Biochemist: The target is a non-specific serine/threonine protein kinase from Actinomycetes, possibly just one domain: MSGGSAGRRIDGRFELVEPLGSGGMGTVWRARDHALEREVALKEVRAPSSSALTDEDTASRKLRERVLREARALARINHPGVVTIHHIVDQKPHPWLVMELVPGDNLHERLAHGPLEPTVAARIGRQILGALRAAHAAGIHHRDVKPANVLLRADGSAVLTDFGIAAVQGSTSVTATGELVGSPEYIAPERIRSAADHPAADLWSLGMLLYIAAEGHSPLRRETALATLAAVLDEPVPPPIRSGPLTPVLNALLVRDPAARPDAARLDAMLAYASIASRRAASGTPGTAERPDRRLLSRSPAGVCHDPAGLPVGRAVGGFVGPIGAVLGRLVGVARGGRTGLAGPGRAVPVAAHQLEAADDAAAQQ

The starting minibinder is: MKVVEKIVEYLKDIEATKEVTIYDDGSIITIFRSIVTLKDDDGEPAPFYSVVQINVDKNGKMTKELTATKIPN

Backbone model:
Amino acid sequence: MSGGSAGRRIDGRFELVEPLGSGGMGTVWRARDHALEREVALKEVRAPSSSALTDEDTASRKLRERVLREARALARINHPGVVTIHHIVDQKPHPWLVMELVPGDNLHERLAHGPLEPTVAARIGRQILGALRAAHAAGIHHRDVKPANVLLRADGSAVLTDFGIAAVQGSTSVTATGELVGSPEYIAPERIRSAADHPAADLWSLGMLLYIAAEGHSPLRRETALATLAAVLDEPVPPPIRSGPLTPVLNALLVRDPAARPDAARLDAMLAYASIASRRAASGTPGTAERPDRRLLSRSPAGVCHDPAGLPVGRAVGGFVGPIGAVLGRLVGVARGGRTGLAGPGRAVPVAAHQLEAADDAAAQQ
Amino acid sequence: MKVVEKIVEYLKDIEATKEVTIYDDGSIITIFRSIVTLKDDDGEPAPFYSVVQINVDKNGKMTKELTATKIPN
């Protein structure tokens, strides 16, 4: 059972039209604001499902209060790279965020059409960094930086959305295309090995996003989500081969010690350089031009020297679609009757035995 | 060693439970648990209990272990 349906009105004002996506914290909807006669995006902010807890216990109430506090702090951020929150509907059972609607593809959908040129990836990276700086200055960590949470405006500029509001829980979204495989490679190593909640974790996620955007594939994704987490902890990141001037940025961000990642000012300078470096290299003049020449066009310089693309590279479109095998893993983890999912093996919930009746039947017929 | 804090959360995106246990000497054990469908020894889809355990000792040294065990009939 999803939390909403088309035609439902939230607060007597916002009519749900169609889902735009769903994640761990709920479904994002395109909606009609009947008071202002415009379209908006709505998201129900659900507490994570802990089926062992009652809705009225102290832990649930404290989590709701934290969710509302973080949502209000996010709503006060005024930055072009941070999605605008218009309104918060404080209703039961869960509050709703009313946000600007950014029509068109998100970065995940854009990357399904092939990787980005490194200079384009660098410009997007700067815009995401600007949004992260604004959020971090307000005490908000994103906690879920990935391509699906980067919306693209009509002018190609990036807008960061779907901030993880609950401090102790990951907030993720999956595409509306029905890919239910998570995005474990974006989780920073320090968040895998502990309960760390550090703003530098968002910088690992940004590095992984830029790597995948420029290289066209994940460097650390494995057959299962947990195998991917294990790889993130200590497996070497393959050197980038298509990232050109973005490579120093990737090397600086994808380090396991969060204290070794550059600060925001240094990172911004590195991304600024990468966003125009091929133009400077093509001119034969190192690193002095600060003016963007033609940000809308990628062009070869005159002459026979082609520094970033000495050989033609094919466009790899399928590098961002998860393997079908990972989708099958989620079937076992979803409880049918109780919506308890895994219910946490440490909680000794018998959901797995109940949900595995089909597997037991197959084994008995052997 | 005594447990100072235990934090449990469900990561819906990856369908896994994360449990962090913090001890009074500063060491930390983090365990992720999930049920995934993998191919068994016969090449047939079967449910597996997958676990990643990460140990960070009091000096900050990390070890990890990934296991996947077929759920019995």

Structural biologist: Every structure and binding effect we discuss is a computational prediction, not a measurement.

Biochemist: What does Lys12His/Ile14Lys/Phe32Tyr do to the binder?

Structural biologist: Loop residue Lys12 has no lasting contact, nearby Ile14 rests on target Gly182, Pro184 and Ala225, and strand 3's Phe32 meets target Ile192, Leu226 and Leu229. Computed binding goes down sharply, so the start remains our baseline. The mutant cannot be placed reliably. Adding a charge and a hydroxyl to nonpolar contacts may be costly, though no edit is isolated.

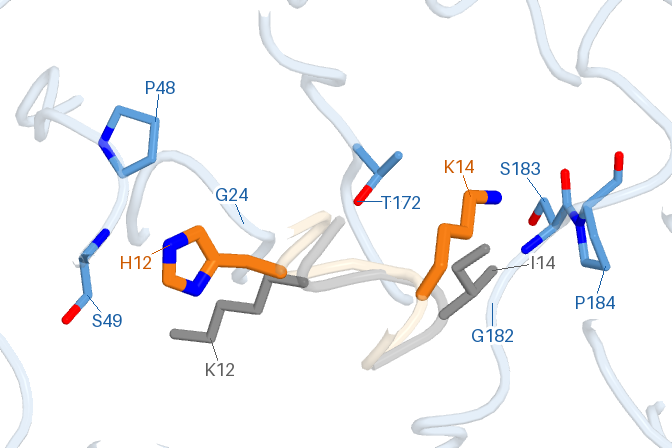
Ile14Lys and Lys12His near target Gly182 and Pro184, with old side chains gray, new ones orange and target residues blue. Only one of the repeated predictions is pictured each time, with dashes for its possible hydrogen bonds; some don't hold up in repeat predictions, and the text doesn't count them.

Biochemist: And Ile71Met?

Structural biologist: Ile71 sits in a loop without a regular target partner. Predicted binding is essentially unchanged, and the baseline stays. The binder sits differently, but methionine finds no partner either, which probably explains the indifference.

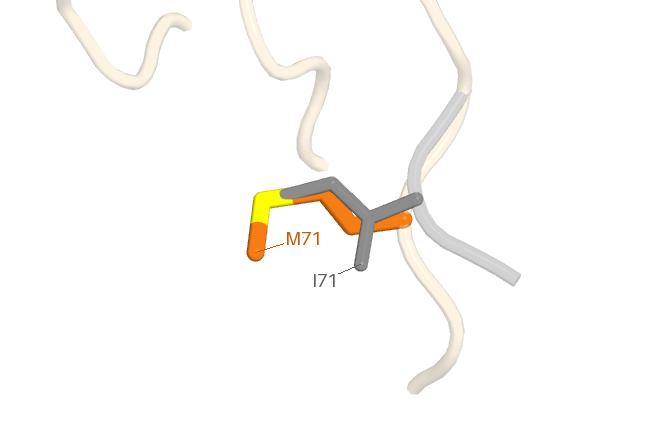
Ile71Met, with no target residue close enough to draw.

Biochemist: What about Glu15Gln/Arg33Glu/Tyr49Phe?

Structural biologist: These lie on strands 2, 3 and 4. Glu15 makes no persistent contact, Arg33 grazes target Leu226 and Leu342, and Tyr49 leans on target Pro345. Predicted binding is improved, making this the baseline. In the rearranged complex, Gln15 stays free, Glu33 brushes target Leu226 and Phe49 brushes target Val332. Such faint contacts neither explain the gain nor single out an edit.

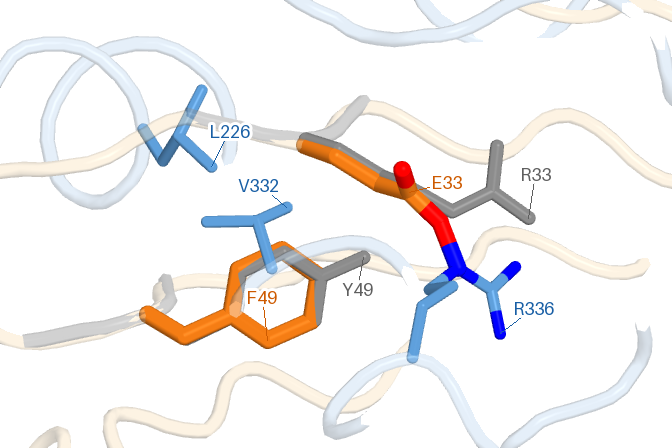
Arg33Glu and Tyr49Phe with target Leu226, Val332 and Arg336.

Biochemist: How does Asp13Leu/Lys18Glu/Phe49Trp compare with that?

Structural biologist: Loop residue Asp13 forms a salt bridge with target Lys146, touches Gly182 and hydrogen-bonds to Ser183's backbone. The binder's Lys18, on strand 2, bonds to the backbone of target Arg191 and Ser194, while Phe49 skims target Val332. This mutant is expected to reduce affinity greatly and is dropped. The binder docks differently, with Leu13 against target Ile192 and Trp49 unengaged. Glu18 pairs with target Arg193 but approaches the target's negative Asp234. Lost polar anchors and charge repulsion plausibly outweigh the new contacts.

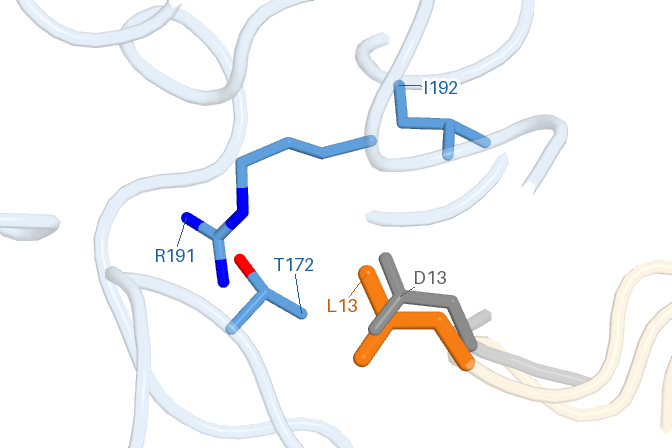
Asp13Leu with target Thr172, Arg191 and Ile192.

Biochemist: What happens with Thr37Met?

Structural biologist: Thr37, on strand 3, has no consistent target contact. Computed binding holds about level, so threonine stays. The binder shifts and Met37 just reaches target Thr177 and Gly178, probably burying too little surface to matter.

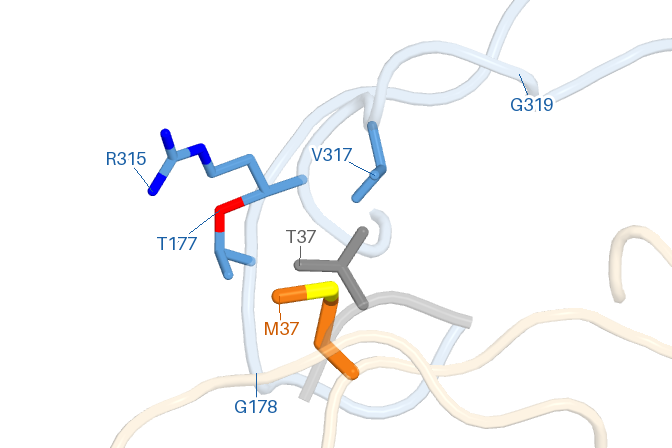
Thr37Met with target Thr177 and Gly178.

Biochemist: And Ile14Met?

Structural biologist: Ile14 is the loop residue covering target Gly182, Pro184 and Ala225. Predicted binding is greatly reduced, and isoleucine is retained. Met14 keeps target Pro184 and Ala225, trading Gly182 for Ile187 and Leu229. The binder moves, and its Leu66 loses target Leu226. Hydrophobicity alone seems insufficient here: isoleucine's shorter, branched shape may seat the whole binder better.

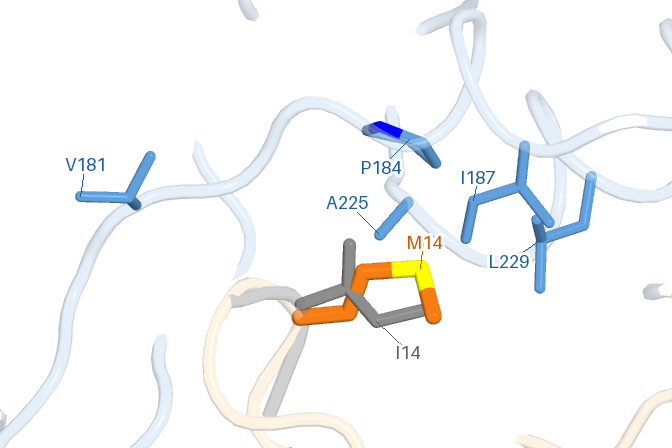
Ile14Met among target Pro184, Ile187, Ala225 and Leu229.

Biochemist: What does Val51Arg do?

Structural biologist: Val51, on strand 4, only grazes target Leu226. Predicted binding is about the same, leaving the baseline in place. Despite a different docking arrangement, arginine also just grazes that leucine, so its charge can probably remain in water.

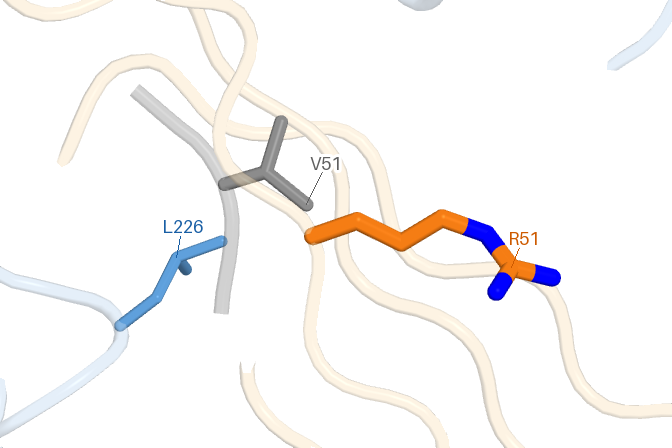
Val51Arg beside target Leu226.

Biochemist: How about Glu9Tyr/Lys18Thr/Met62Trp?

Structural biologist: Strand 1's Glu9 lacks a stable partner, Lys18 makes its backbone hydrogen bonds, and strand 5's Met62 lies against target Arg193 and Leu233. Computed binding goes down steeply, and none is kept. No dependable complex emerges. Threonine may be too short for those bonds, or tryptophan too bulky for methionine's place.

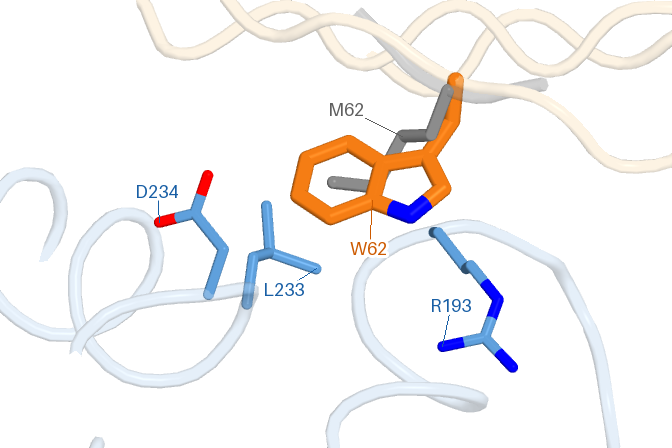
Met62Trp with target Arg193, Leu233 and Asp234.

Biochemist: And Lys18Arg/Ile35Tyr/Leu38Phe?

Structural biologist: Lys18 holds the backbone of target Arg191 and Ser194. On strand 3, Ile35 contacts target Leu328 and Leu38 contacts target Glu223. The combination is expected to reduce affinity severely, so the baseline stands. The mutant's placement is uncertain. All three side chains grow, suggesting crowding, but their effects cannot be separated.

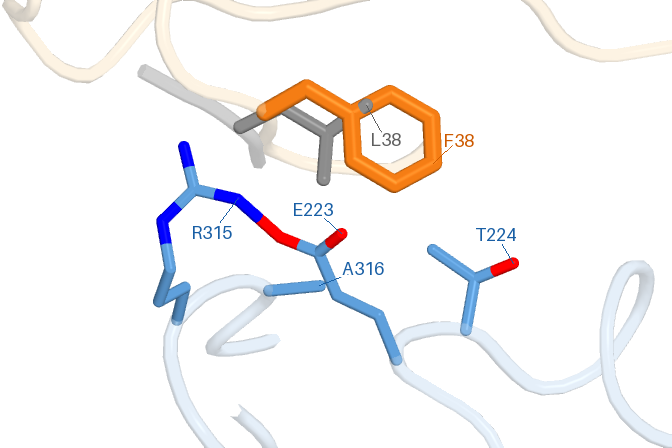
Leu38Phe near target Glu223 and Thr224.

Biochemist: What comes of Glu19Tyr/Val20Phe/Met62Ile?

Structural biologist: On strand 2, Glu19 skims target Arg347 and Val20 nestles against target Ser194 and Ala195. Met62 meets target Arg193 and Leu233. Predicted binding is much reduced, and these edits are discarded. Without a trustworthy arrangement, I can only suggest that phenylalanine overfills valine's space, or that isoleucine lacks methionine's flexible reach.

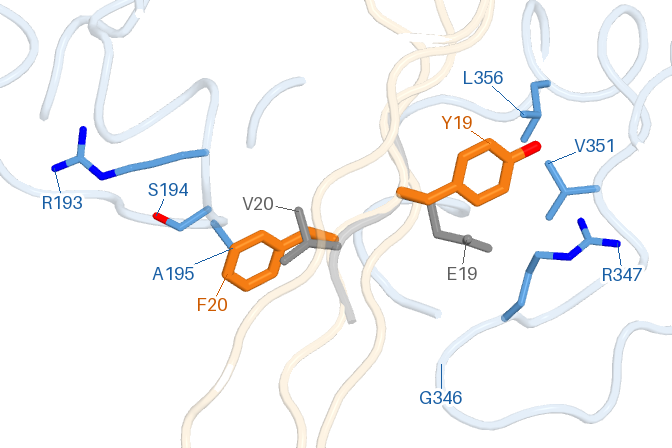
Val20Phe and Glu19Tyr with target Ser194, Ala195 and Arg347.

Biochemist: And Val52Leu?

Structural biologist: Val52, on strand 4, sits against target Leu226. Computed binding goes up, and this mutant becomes the baseline. Leu52 keeps that contact and reaches Leu229 and Ala230 on the same target helix. The binder shifts, and its Thr30 loses packing against target Arg193, but fuller coverage of the nonpolar helix face probably more than compensates.

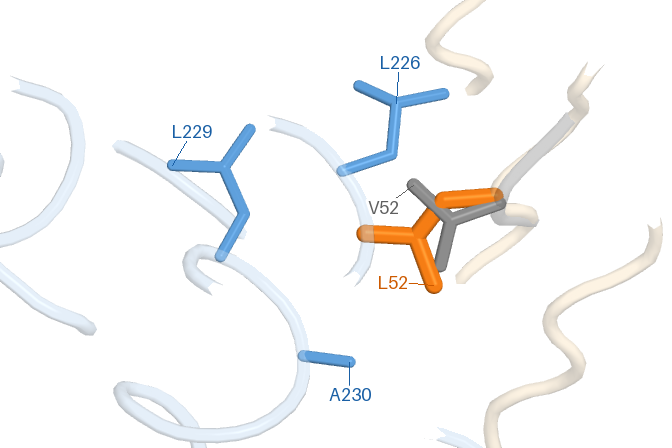
Val52Leu with target Leu226, Leu229 and Ala230.

Biochemist: How does Glu9Arg/Leu11Ala/Thr17Ile fare?

Structural biologist: Glu9 now lightly touches target Gln169, while Leu11 on strand 1 and Thr17 on strand 2 have no sustained target contacts. Predicted binding is reduced, so the baseline holds. In the altered docking, Arg9 brushes target Val168, Ala11 stays free and Ile17 meets target Pro350. These contacts don't explain the decline, though trimming Leu11 might loosen the binder's own fold.

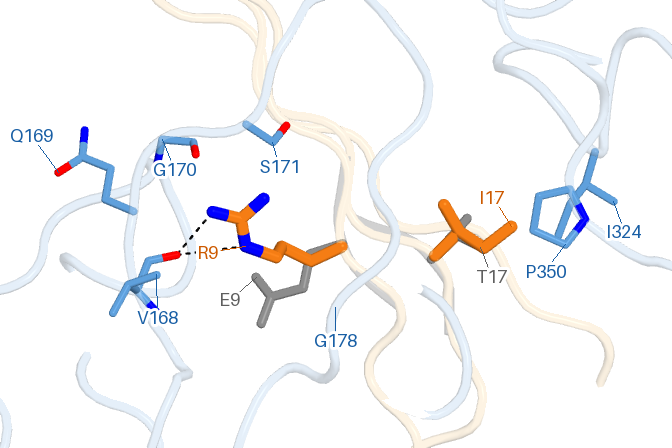
Glu9Arg and Thr17Ile with target Val168, Gln169 and Pro350.

Biochemist: What about Lys12Pro?

Structural biologist: Lys12 has no firm target partner. Computed binding hardly moves, and lysine stays. Pro12 grazes target Thr172, and a shift restores the binder's Thr30 packing against target Arg193. This loop position seems peripheral enough to accept even a rigid proline.

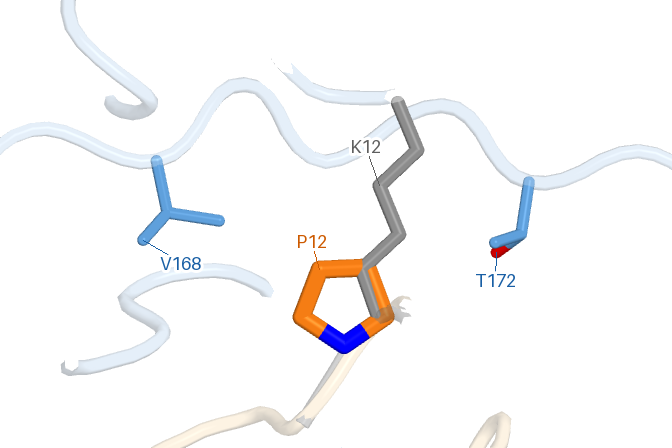
Lys12Pro with target Val168 and Thr172.

Biochemist: And Lys12Arg/Asp41Lys/Leu66Tyr?

Structural biologist: Loop residues Lys12 and Asp41 are unengaged, while strand 5's Leu66 covers target Leu226 and Ala227. Predicted binding is effectively unchanged, so these aren't carried forward. With the binder repositioned, Arg12 rests on target Gln169 and Lys41 remains free. Tyr66 keeps leucine's partners and hydrogen-bonds to target Thr224. The added polar contacts may merely repay the cost of displacing water.

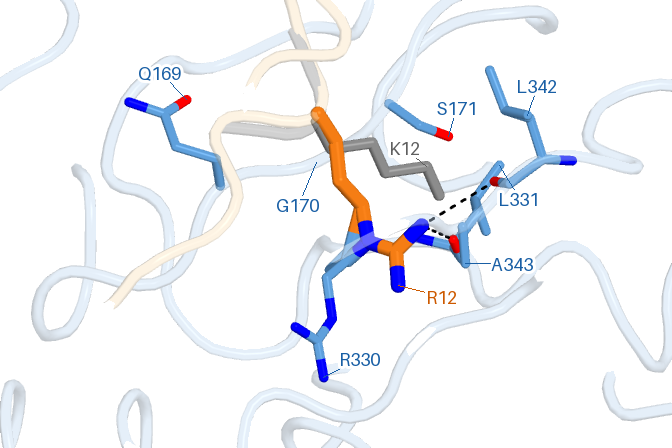
Lys12Arg near target Gln169, Gly170 and Ser171.

Biochemist: Which design is best overall?

Structural biologist: The one carrying Glu15Gln/Arg33Glu/Tyr49Phe/Val52Leu. Its interface is confidently modelled, and predicted binding is greatly improved over the start: MKVVEKIVEYLKDIQATKEVTIYDDGSIITIFESIVTLKDDDGEPAPFFSVLQINVDKNGKMTKELTATKIPN

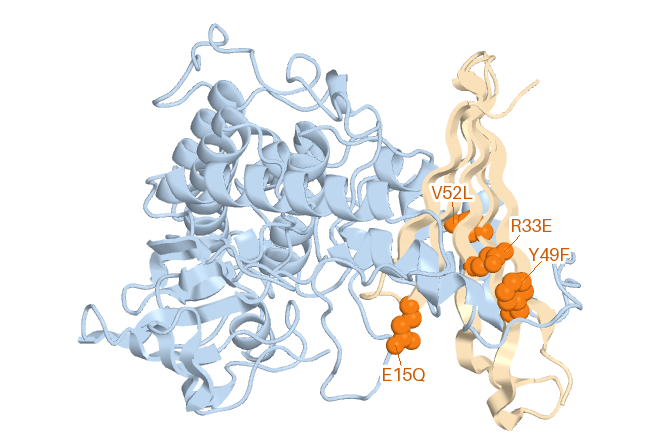
The final complex, with the target pale blue, the binder pale orange and side chains differing from the start as orange spheres.

Biochemist: So what does this target want from a binder?

Structural biologist: The predictions favor a hydrophobic binder face, made of Phe32, Leu52, Ile54, Met62 and Leu66, over the target helices bearing Ile192, Leu226, Leu229 and Leu233. Single edits give the clearest preferences: leucine over valine at binder position 52, and isoleucine over methionine at 14.

Around that face, the favored design keeps a small Val20, an aliphatic Leu38 and polar anchors: acidic Asp13 for target Lys146, basic Lys64 for target Asp234, and Lys18 and Thr30 for the target backbone. Binder positions 12, 37, 51 and 71 tolerate their single edits without predicted gain.

The predictions discourage replacing Asp13 or Lys18, adding polarity at binder positions 14 and 32, or placing bulky rings at 20, 38 and 62, although those warnings all rest on combined edits.